Reshaping a minibinder against Centrosomal P4.1-associated protein

The binder covers a stretch of β-sheet on Centrosomal P4.1-associated protein, a surface where aromatic and aliphatic side chains lie among charged ones. It is a 71-residue minibinder, and its first helix runs across the target's strands.

Target sequence: QVEQVLRSGHRIIVFPNGTRKEVSSDGKTVTVTFFNGDIKQIMPDQRVIYYYADAKTTHTTYPDGLEILQFPNNQIEKHYPDGRKEITFPDQTIKNLFLDGREESIFPDGTIIRVQLDGSKIIEFNNGQREVHTAEFKRREYPDGTIKTVYSNGHQETRYTSGRVRVKDTDGNVIMDTTT

Starting binder: MSYLEWMVERFKFIIELLPFADDDEKLERYLKLAERLLRTAKAIGYGSSEVKELERLYREFIRYYRRRRRR

Backbone model:
Amino acid sequence: QVEQVLRSGHRIIVFPNGTRKEVSSDGKTVTVTFFNGDIKQIMPDQRVIYYYADAKTTHTTYPDGLEILQFPNNQIEKHYPDGRKEITFPDQTIKNLFLDGREESIFPDGTIIRVQLDGSKIIEFNNGQREVHTAEFKRREYPDGTIKTVYSNGHQETRYTSGRVRVKDTDGNVIMDTTT
Amino acid sequence: MSYLEWMVERFKFIIELLPFADDDEKLERYLKLAERLLRTAKAIGYGSSEVKELERLYREFIRYYRRRRRR
């Protein structure tokens, strides 16, 4: 190996295979450029930053256990010490994957979709509407208090704040319509 | 999860919202979003299993759309 020490105290070590190691003057920043193009950096705050040249992906490991992956399409994945994974997609949607199996997606328009442990979904829209999706039904709740439900058998129910209930069958025929 | 996998998940969500697309304007907005998703996915991953799944989902959506708009 060949070692060079610059006037600043910066050290450069070149290995026979072409791998290059650089150590800052205070010794707290270490950069290794591997012959295959991978780059490993150890930062003063003890972050370890690894660039995978073939995948064009950066992996940062923090001392507290946080890991951040940065992909070439600008997707970012954070792996938290508590087991939660947070994915930011190129379209700016954020998906949280919780250790217990729950999921949450946050869209740029303010829509939030939560997937519960039983597989049911709760959707919150930015206009005050809310939906609940289960195996048995899909329900939309409107800000004025109206509730529409589509059941697994295809029947559609509308419940108004007046107390009126209107039910349609799969063909659209009204099969129940109470007084308003 | 890859971005292509995410696009498949987004498309499935659009289909899940169709029961409450109660006017033609909402239905048209969902159609435009679905078409944008498929177009983008083809540009990124032509020939992938995800694009094939998106094409299948699009055919399902179009079948529903045509039923709603039929006559």
């Amino acid at each position: 190996q060949v070692e060079q020490v610059l006037r600043s105290g910066h050290r450069i070590i070149v290995f026979p295979n072409g791998t290059r190691k650089e150590v800052s003057s205070d010794g707290k920043t270490v950069t290794v450029t591997f012959f295959n193009g991978d780059i490993k950096q150890i930062m003063p705050d003890q972050r370890v930053i690894y660039y995978y040249a073939d995948a064009k992906t950066t992996h940062t490991t923090y001392p507290d256990g946080l890991e951040i992956l940065q992909f070439p399409n600008n997707q970012i994945e954070k792996h938290y010490p508590d087991g939660r994974k947070e994915i930011t997609f190129p379209d700016q949607t954020i998906k949280n994957l919780f250790l217990d199996g729950r999921e949450e997606s946050i869209f740029p328009d303010g829509t939030i979709i939560r997937v519960q442990l039983d597989g049911s979904k709760i959707i919150e829209f930015n206009n005050g509407q809310r939906e609940v999706h289960t195996a048995e039904f899909k329900r939309r709740e409107y800000p004025d208090g109206t509730i529409k439900t589509v059941y697994s058998n295809g029947h559609q129910e509308t419940r108004y704040t007046s107390g009126r209930v209107r039910v349609k069958d799969t063909d659209g025929n009204v099969i129940m319509d109470t007084t308003t | 999860m890859s971005y292509l996998e995410w696009m498949v998940e987004r498309f499935k969500f659009i289909i899940e919202l169709l029961p409450f697309a109660d006017d033609d304007e909402k239905l048209e907005r969902y159609l435009k979003l679905a078409e944008r998703l498929l177009r983008t996915a083809k540009a990124i991953g032509y020939g992938s299993s995800e694009v094939k799944e998106l094409e299948r989902l699009y055919r399902e959506f179009i079948r529903y759309y045509r039923r709603r708009r039929r006559r």

Every structure and binding outcome here comes from computational prediction rather than measurement. Each variant is built from the incumbent, the best design so far, and compared with it.

1. The flag on E9L with Y30F is a large predicted loss of affinity. In the incumbent, binder E9 forms a salt bridge with target K95, while binder Y30, on the second helix, only grazes target R140. Leucine cannot pair with lysine, which may matter, but the variant has no reliable modelled placement and neither substitution is isolated.

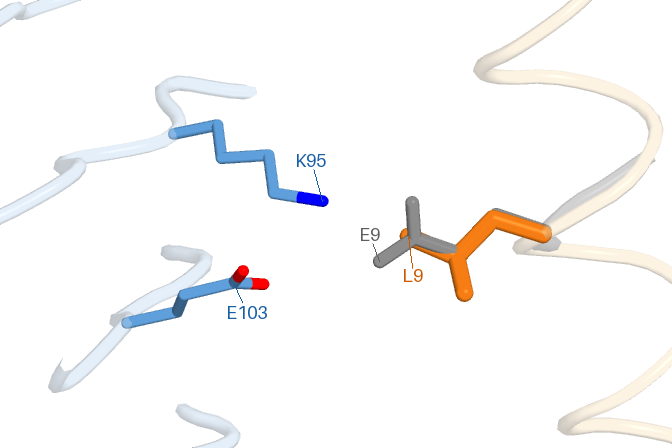
E9L near target K95 and E103, overlaid on the earlier pose, with the old side chain gray, the new one orange and target residues blue. The close-ups each come from a single predicted structure, whose polar contacts are dashed; the discussion ignores those that don't recur across predictions.

2. If we introduce R10Y, the prediction is much looser binding. Binder R10 pairs with target D91 and rests against target F107. Tyrosine keeps the F107 contact but loses the salt bridge, and the hydrogen bond from binder W6 to D91 also disappears. Packing alone seems a poor replacement for a positive charge here.

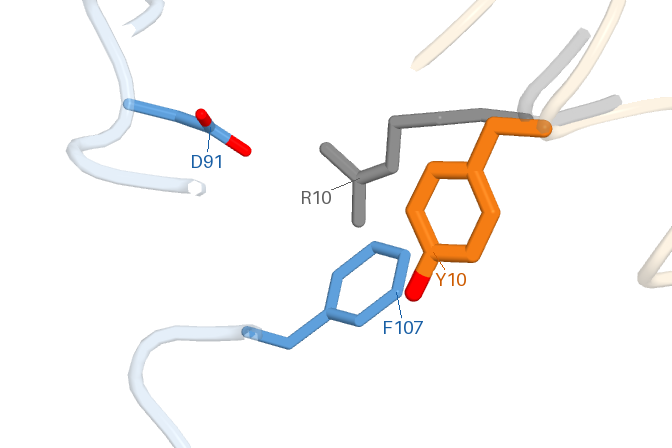
R10Y with target D91 and F107.

3. Y3F with R10I, set against the incumbent, leaves a large predicted advantage to the incumbent. Binder Y3 lies against target F89, P90 and D91. Phenylalanine lacks its hydroxyl, and isoleucine at position 10 removes the charge facing D91. No dependable pose emerges; losing R10 could be explanation enough, so this says little about Y3F.

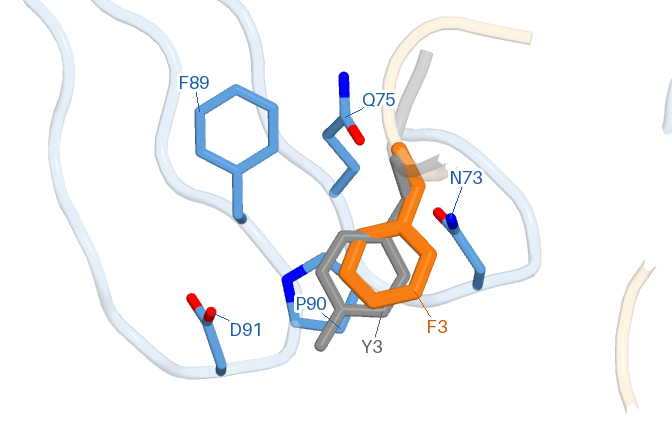
Y3F overlaid on the earlier pose, with target Q75, F89, P90 and D91.

4. When E16R is introduced into the incumbent, predicted binding is greatly weakened. Binder E16 makes a salt bridge with target K121 and a backbone hydrogen bond to target K138. The variant cannot be placed with confidence, but a long, positive side chain between these lysines would plausibly be repelled.

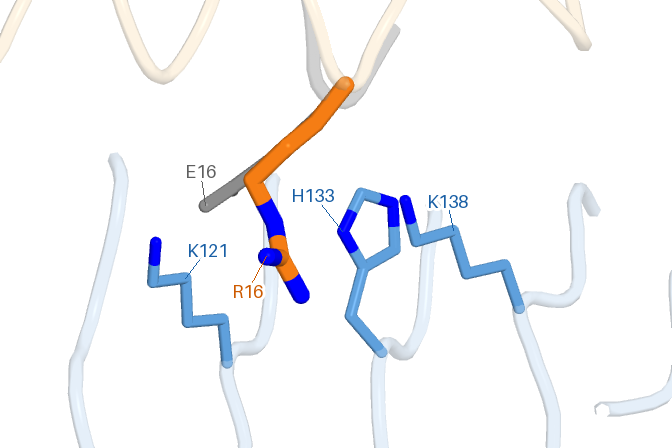
E16R overlaid on the earlier pose, with target K121, H133 and K138.

5. The modelled interaction between the target and the L17W variant suffers badly. Binder L17 only brushes target F125, E131 and H133. A loose contact can look like room for a larger residue, yet tryptophan yields no trustworthy pose. Its rigid rings may be too bulky for this partly polar spot.

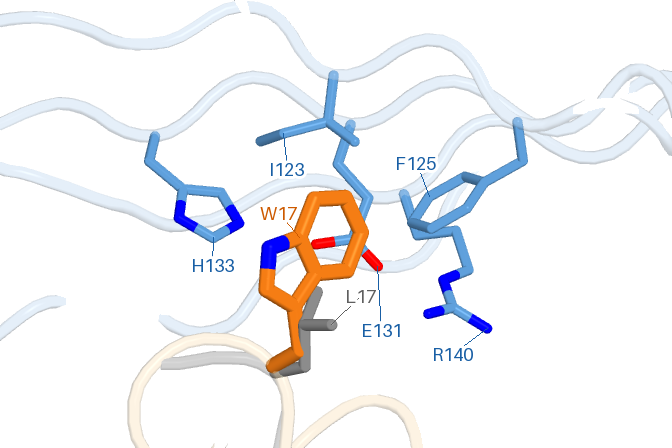
L17W overlaid on the earlier pose, with target F125, E131, H133 and R140.

6. E16R with F20Q is flagged for a large predicted drop in affinity. Binder F20 nestles among target E131, K138, R139, R140, K148 and V150, where the carbon stems of long charged side chains can support a ring. Glutamine offers less nonpolar surface, and the variant's position is uncertain. However, E16R is already damaging alone, so the cost of F20Q is unknown.

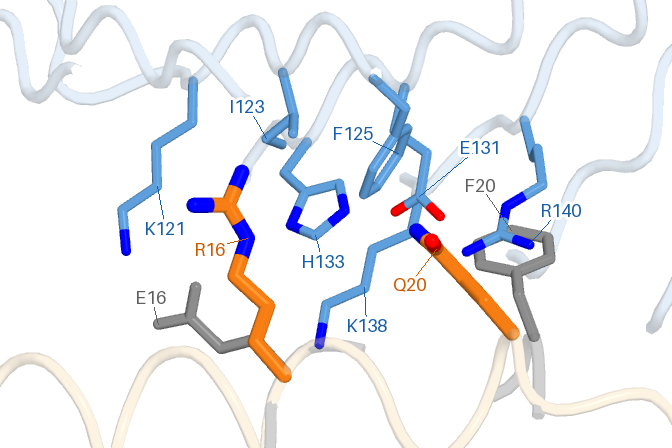
F20Q and E16R overlaid on the earlier pose, with target K121, E131, K138 and R140.

7. If we introduce E9T, we can expect far looser binding. Threonine makes no lasting contact with the target, the salt bridge to target K95 goes, and binder W6 loses its hydrogen bond to target D91. Although glutamate sits near the like charge of target E103, its pairing with K95 appears to outweigh that drawback.

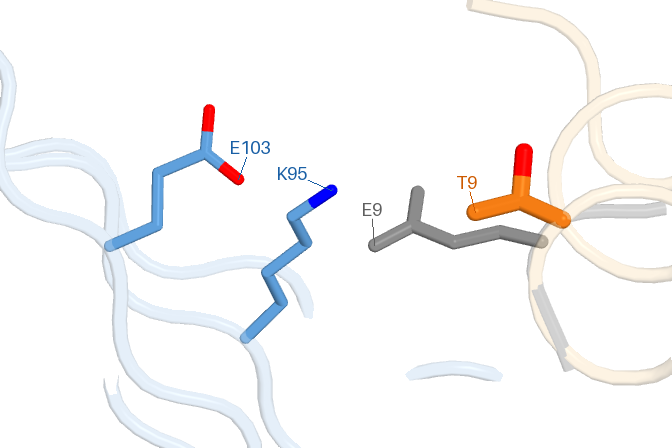
E9T with target K95 and E103.

8. Between the incumbent and E9A with F13H, the computed advantage lies heavily with the incumbent. Alanine cannot pair with target K95, and histidine puts a more polar ring where binder F13 meets target I113 and I123. Either change could hurt, and no convincing pose is available to help separate them.

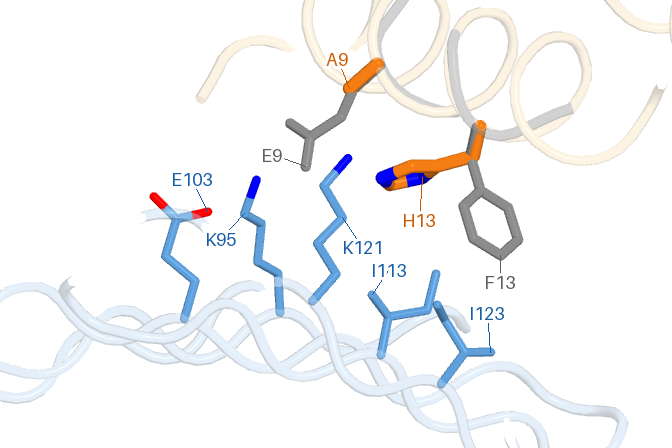
F13H and E9A overlaid on the earlier pose, with target K95, E103, I113 and I123.

9. When L17Q is introduced, predicted binding improves. Where leucine made only glancing contact, glutamine hydrogen bonds to target E131 and R140. Its amide can both donate and accept, which probably suits these oppositely charged partners. Binder F13 now also reaches target F125, and binder E16 settles against target H133 and K138, although binder R10 leaves target F107. This variant becomes the incumbent, carrying L17Q forward.

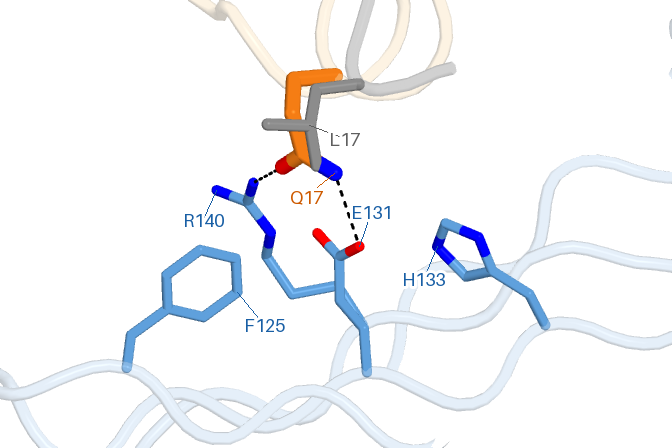
L17Q with target F125, E131, H133 and R140.

10. The predicted interaction between the target and the E16D variant is essentially unaffected. The shorter aspartate still lies against target H133 and K138 but gives up the salt bridge with target K121. That bridge therefore looks dispensable in this design. The incumbent keeps E16.

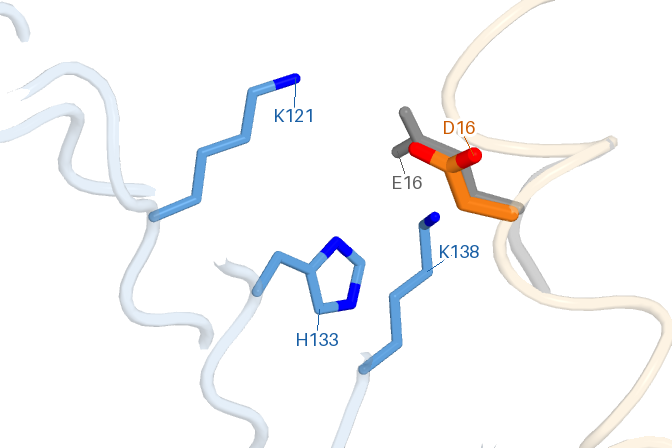
E16D with target K121, H133 and K138.

11. For W6A with Q17E, the flag is a steep fall in predicted affinity. Binder W6 covers target F89, T93, K95 and F107 and hydrogen bonds to target D91, a role alanine is too small to fill. Glutamate at binder position 17 would face the like charge of target E131. Both are plausible liabilities, but the variant lacks a reliable pose and neither is tested alone.

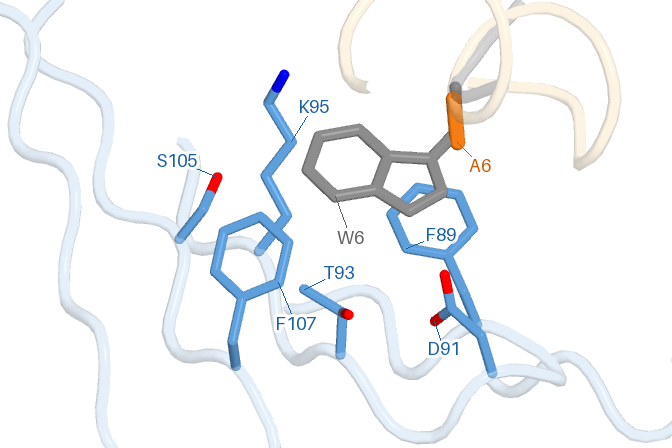
W6A overlaid on the earlier pose, with target F89, D91, T93, K95 and F107.

12. If we introduce W6H with P19A, modelled binding holds about steady. Histidine keeps tryptophan's contacts with target F89 and T93 and its hydrogen bond to D91, but no longer reaches K95 or F107. Binder P19 rests on target V150, whereas alanine only skims V150 and Q156. Elsewhere, binder Y3 hydrogen bonds to the D91 backbone, binder R10 returns to F107, and binder D22 pairs with target K148. Gains and losses may cancel, and neither substitution is kept from this variant.

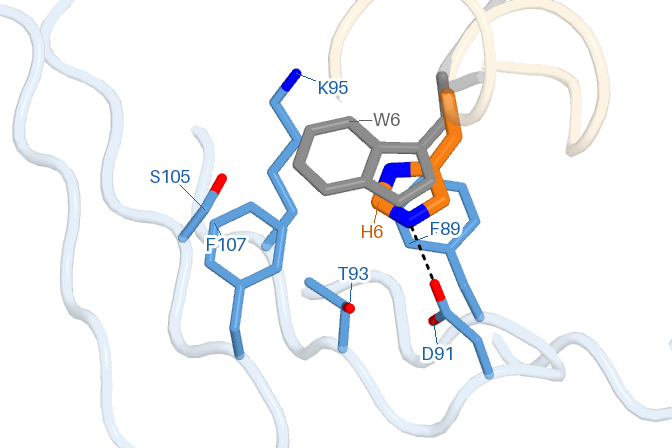
W6H with target F89, D91, T93, K95 and F107.

13. W6H with K26E, compared with the incumbent, gives the predicted advantage to the variant. Binder K26, on the second helix, has no persistent target contact, while glutamate forms a salt bridge with target R140. Binder F20 adds a backbone hydrogen bond to R140, and H6, Y3 and R10 behave as in the previous variant. The new charge pair is an attractive explanation, but K26E is never tested alone. Both substitutions join L17Q in the new incumbent.

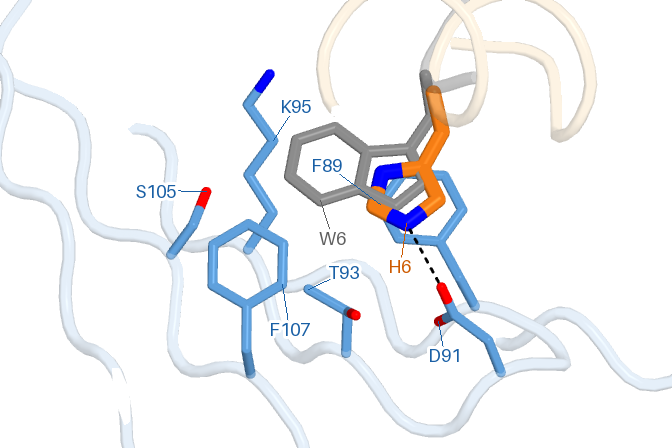
W6H with target F89, D91, T93, K95 and F107.

14. When E16Q is introduced, predicted binding is left essentially unchanged. Glutamine stays against target H133 and K138 without the salt bridge to target K121. Taken with aspartate and arginine, this suggests that binder position 16 needs no negative charge but dislikes a large positive residue. The incumbent stands.

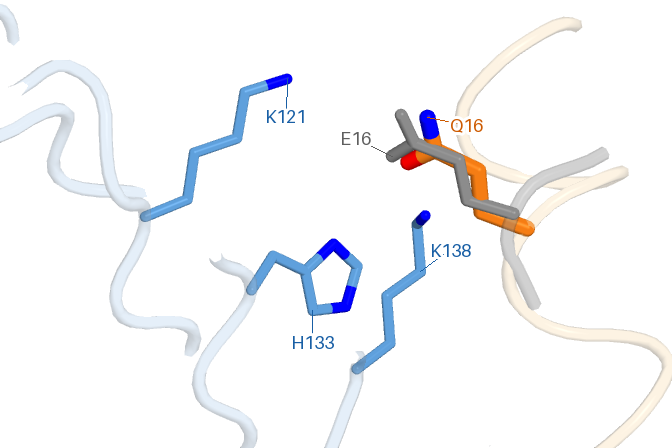
E16Q with target K121, H133 and K138.

15. The computed interaction between the target and the variant with Q17M and F20Y suffers greatly. Methionine touches target F125 but cannot keep the hydrogen bonds to target E131 and R140. Tyrosine retains only target K138 and V150 from phenylalanine's broad footprint, and binder F13 slips off F125. New contacts, from binder E16 to target H133 and binder D22 to target R140 and Y142, apparently fail to compensate. The loss cannot be assigned to either substitution, and both are dropped.

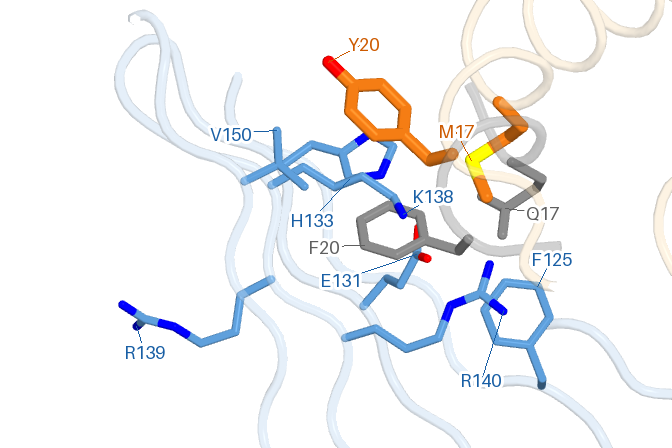
F20Y and Q17M with target F125, E131, K138, R140 and V150.

The best design overall is variant 13, carrying W6H, L17Q and K26E. It is predicted to bind far better than the starting binder, with a confidently modelled interface.

Final binder: MSYLEHMVERFKFIIEQLPFADDDEELERYLKLAERLLRTAKAIGYGSSEVKELERLYREFIRYYRRRRRR

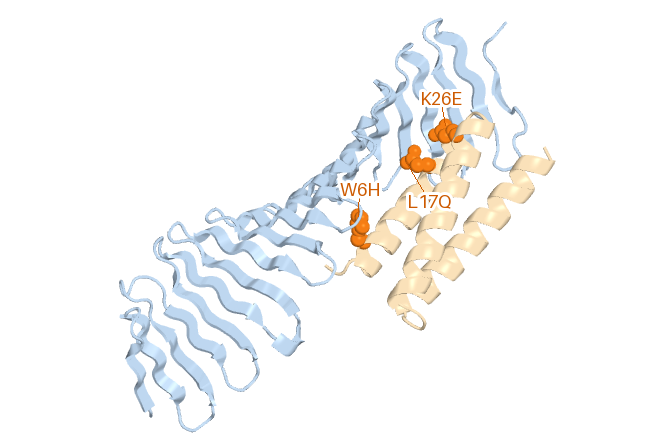
The whole final complex, with the target pale blue, the binder pale orange and the side chains that differ from the start as orange spheres.

The predictions favor a binder that matches this sheet's charges and covers its nonpolar patches. The clearest preferences are glutamate at binder position 9 for target K95, arginine at 10 for target D91, and glutamine at 17 for target E131 and R140. Position 6 accommodates tryptophan or histidine, rings that touch target F89 and hydrogen bond to D91, and glutamate at 26 offers target R140 a partner. Binder Y3, F13 and F20 supply aromatic packing around target F89, I123 and V150 respectively, though their importance is inferred mainly from contacts, since none is changed alone. Position 16 tolerates glutamate, aspartate or glutamine. The predictions disfavor removing the charge at 9 or 10, placing arginine at 16, and putting tryptophan at 17.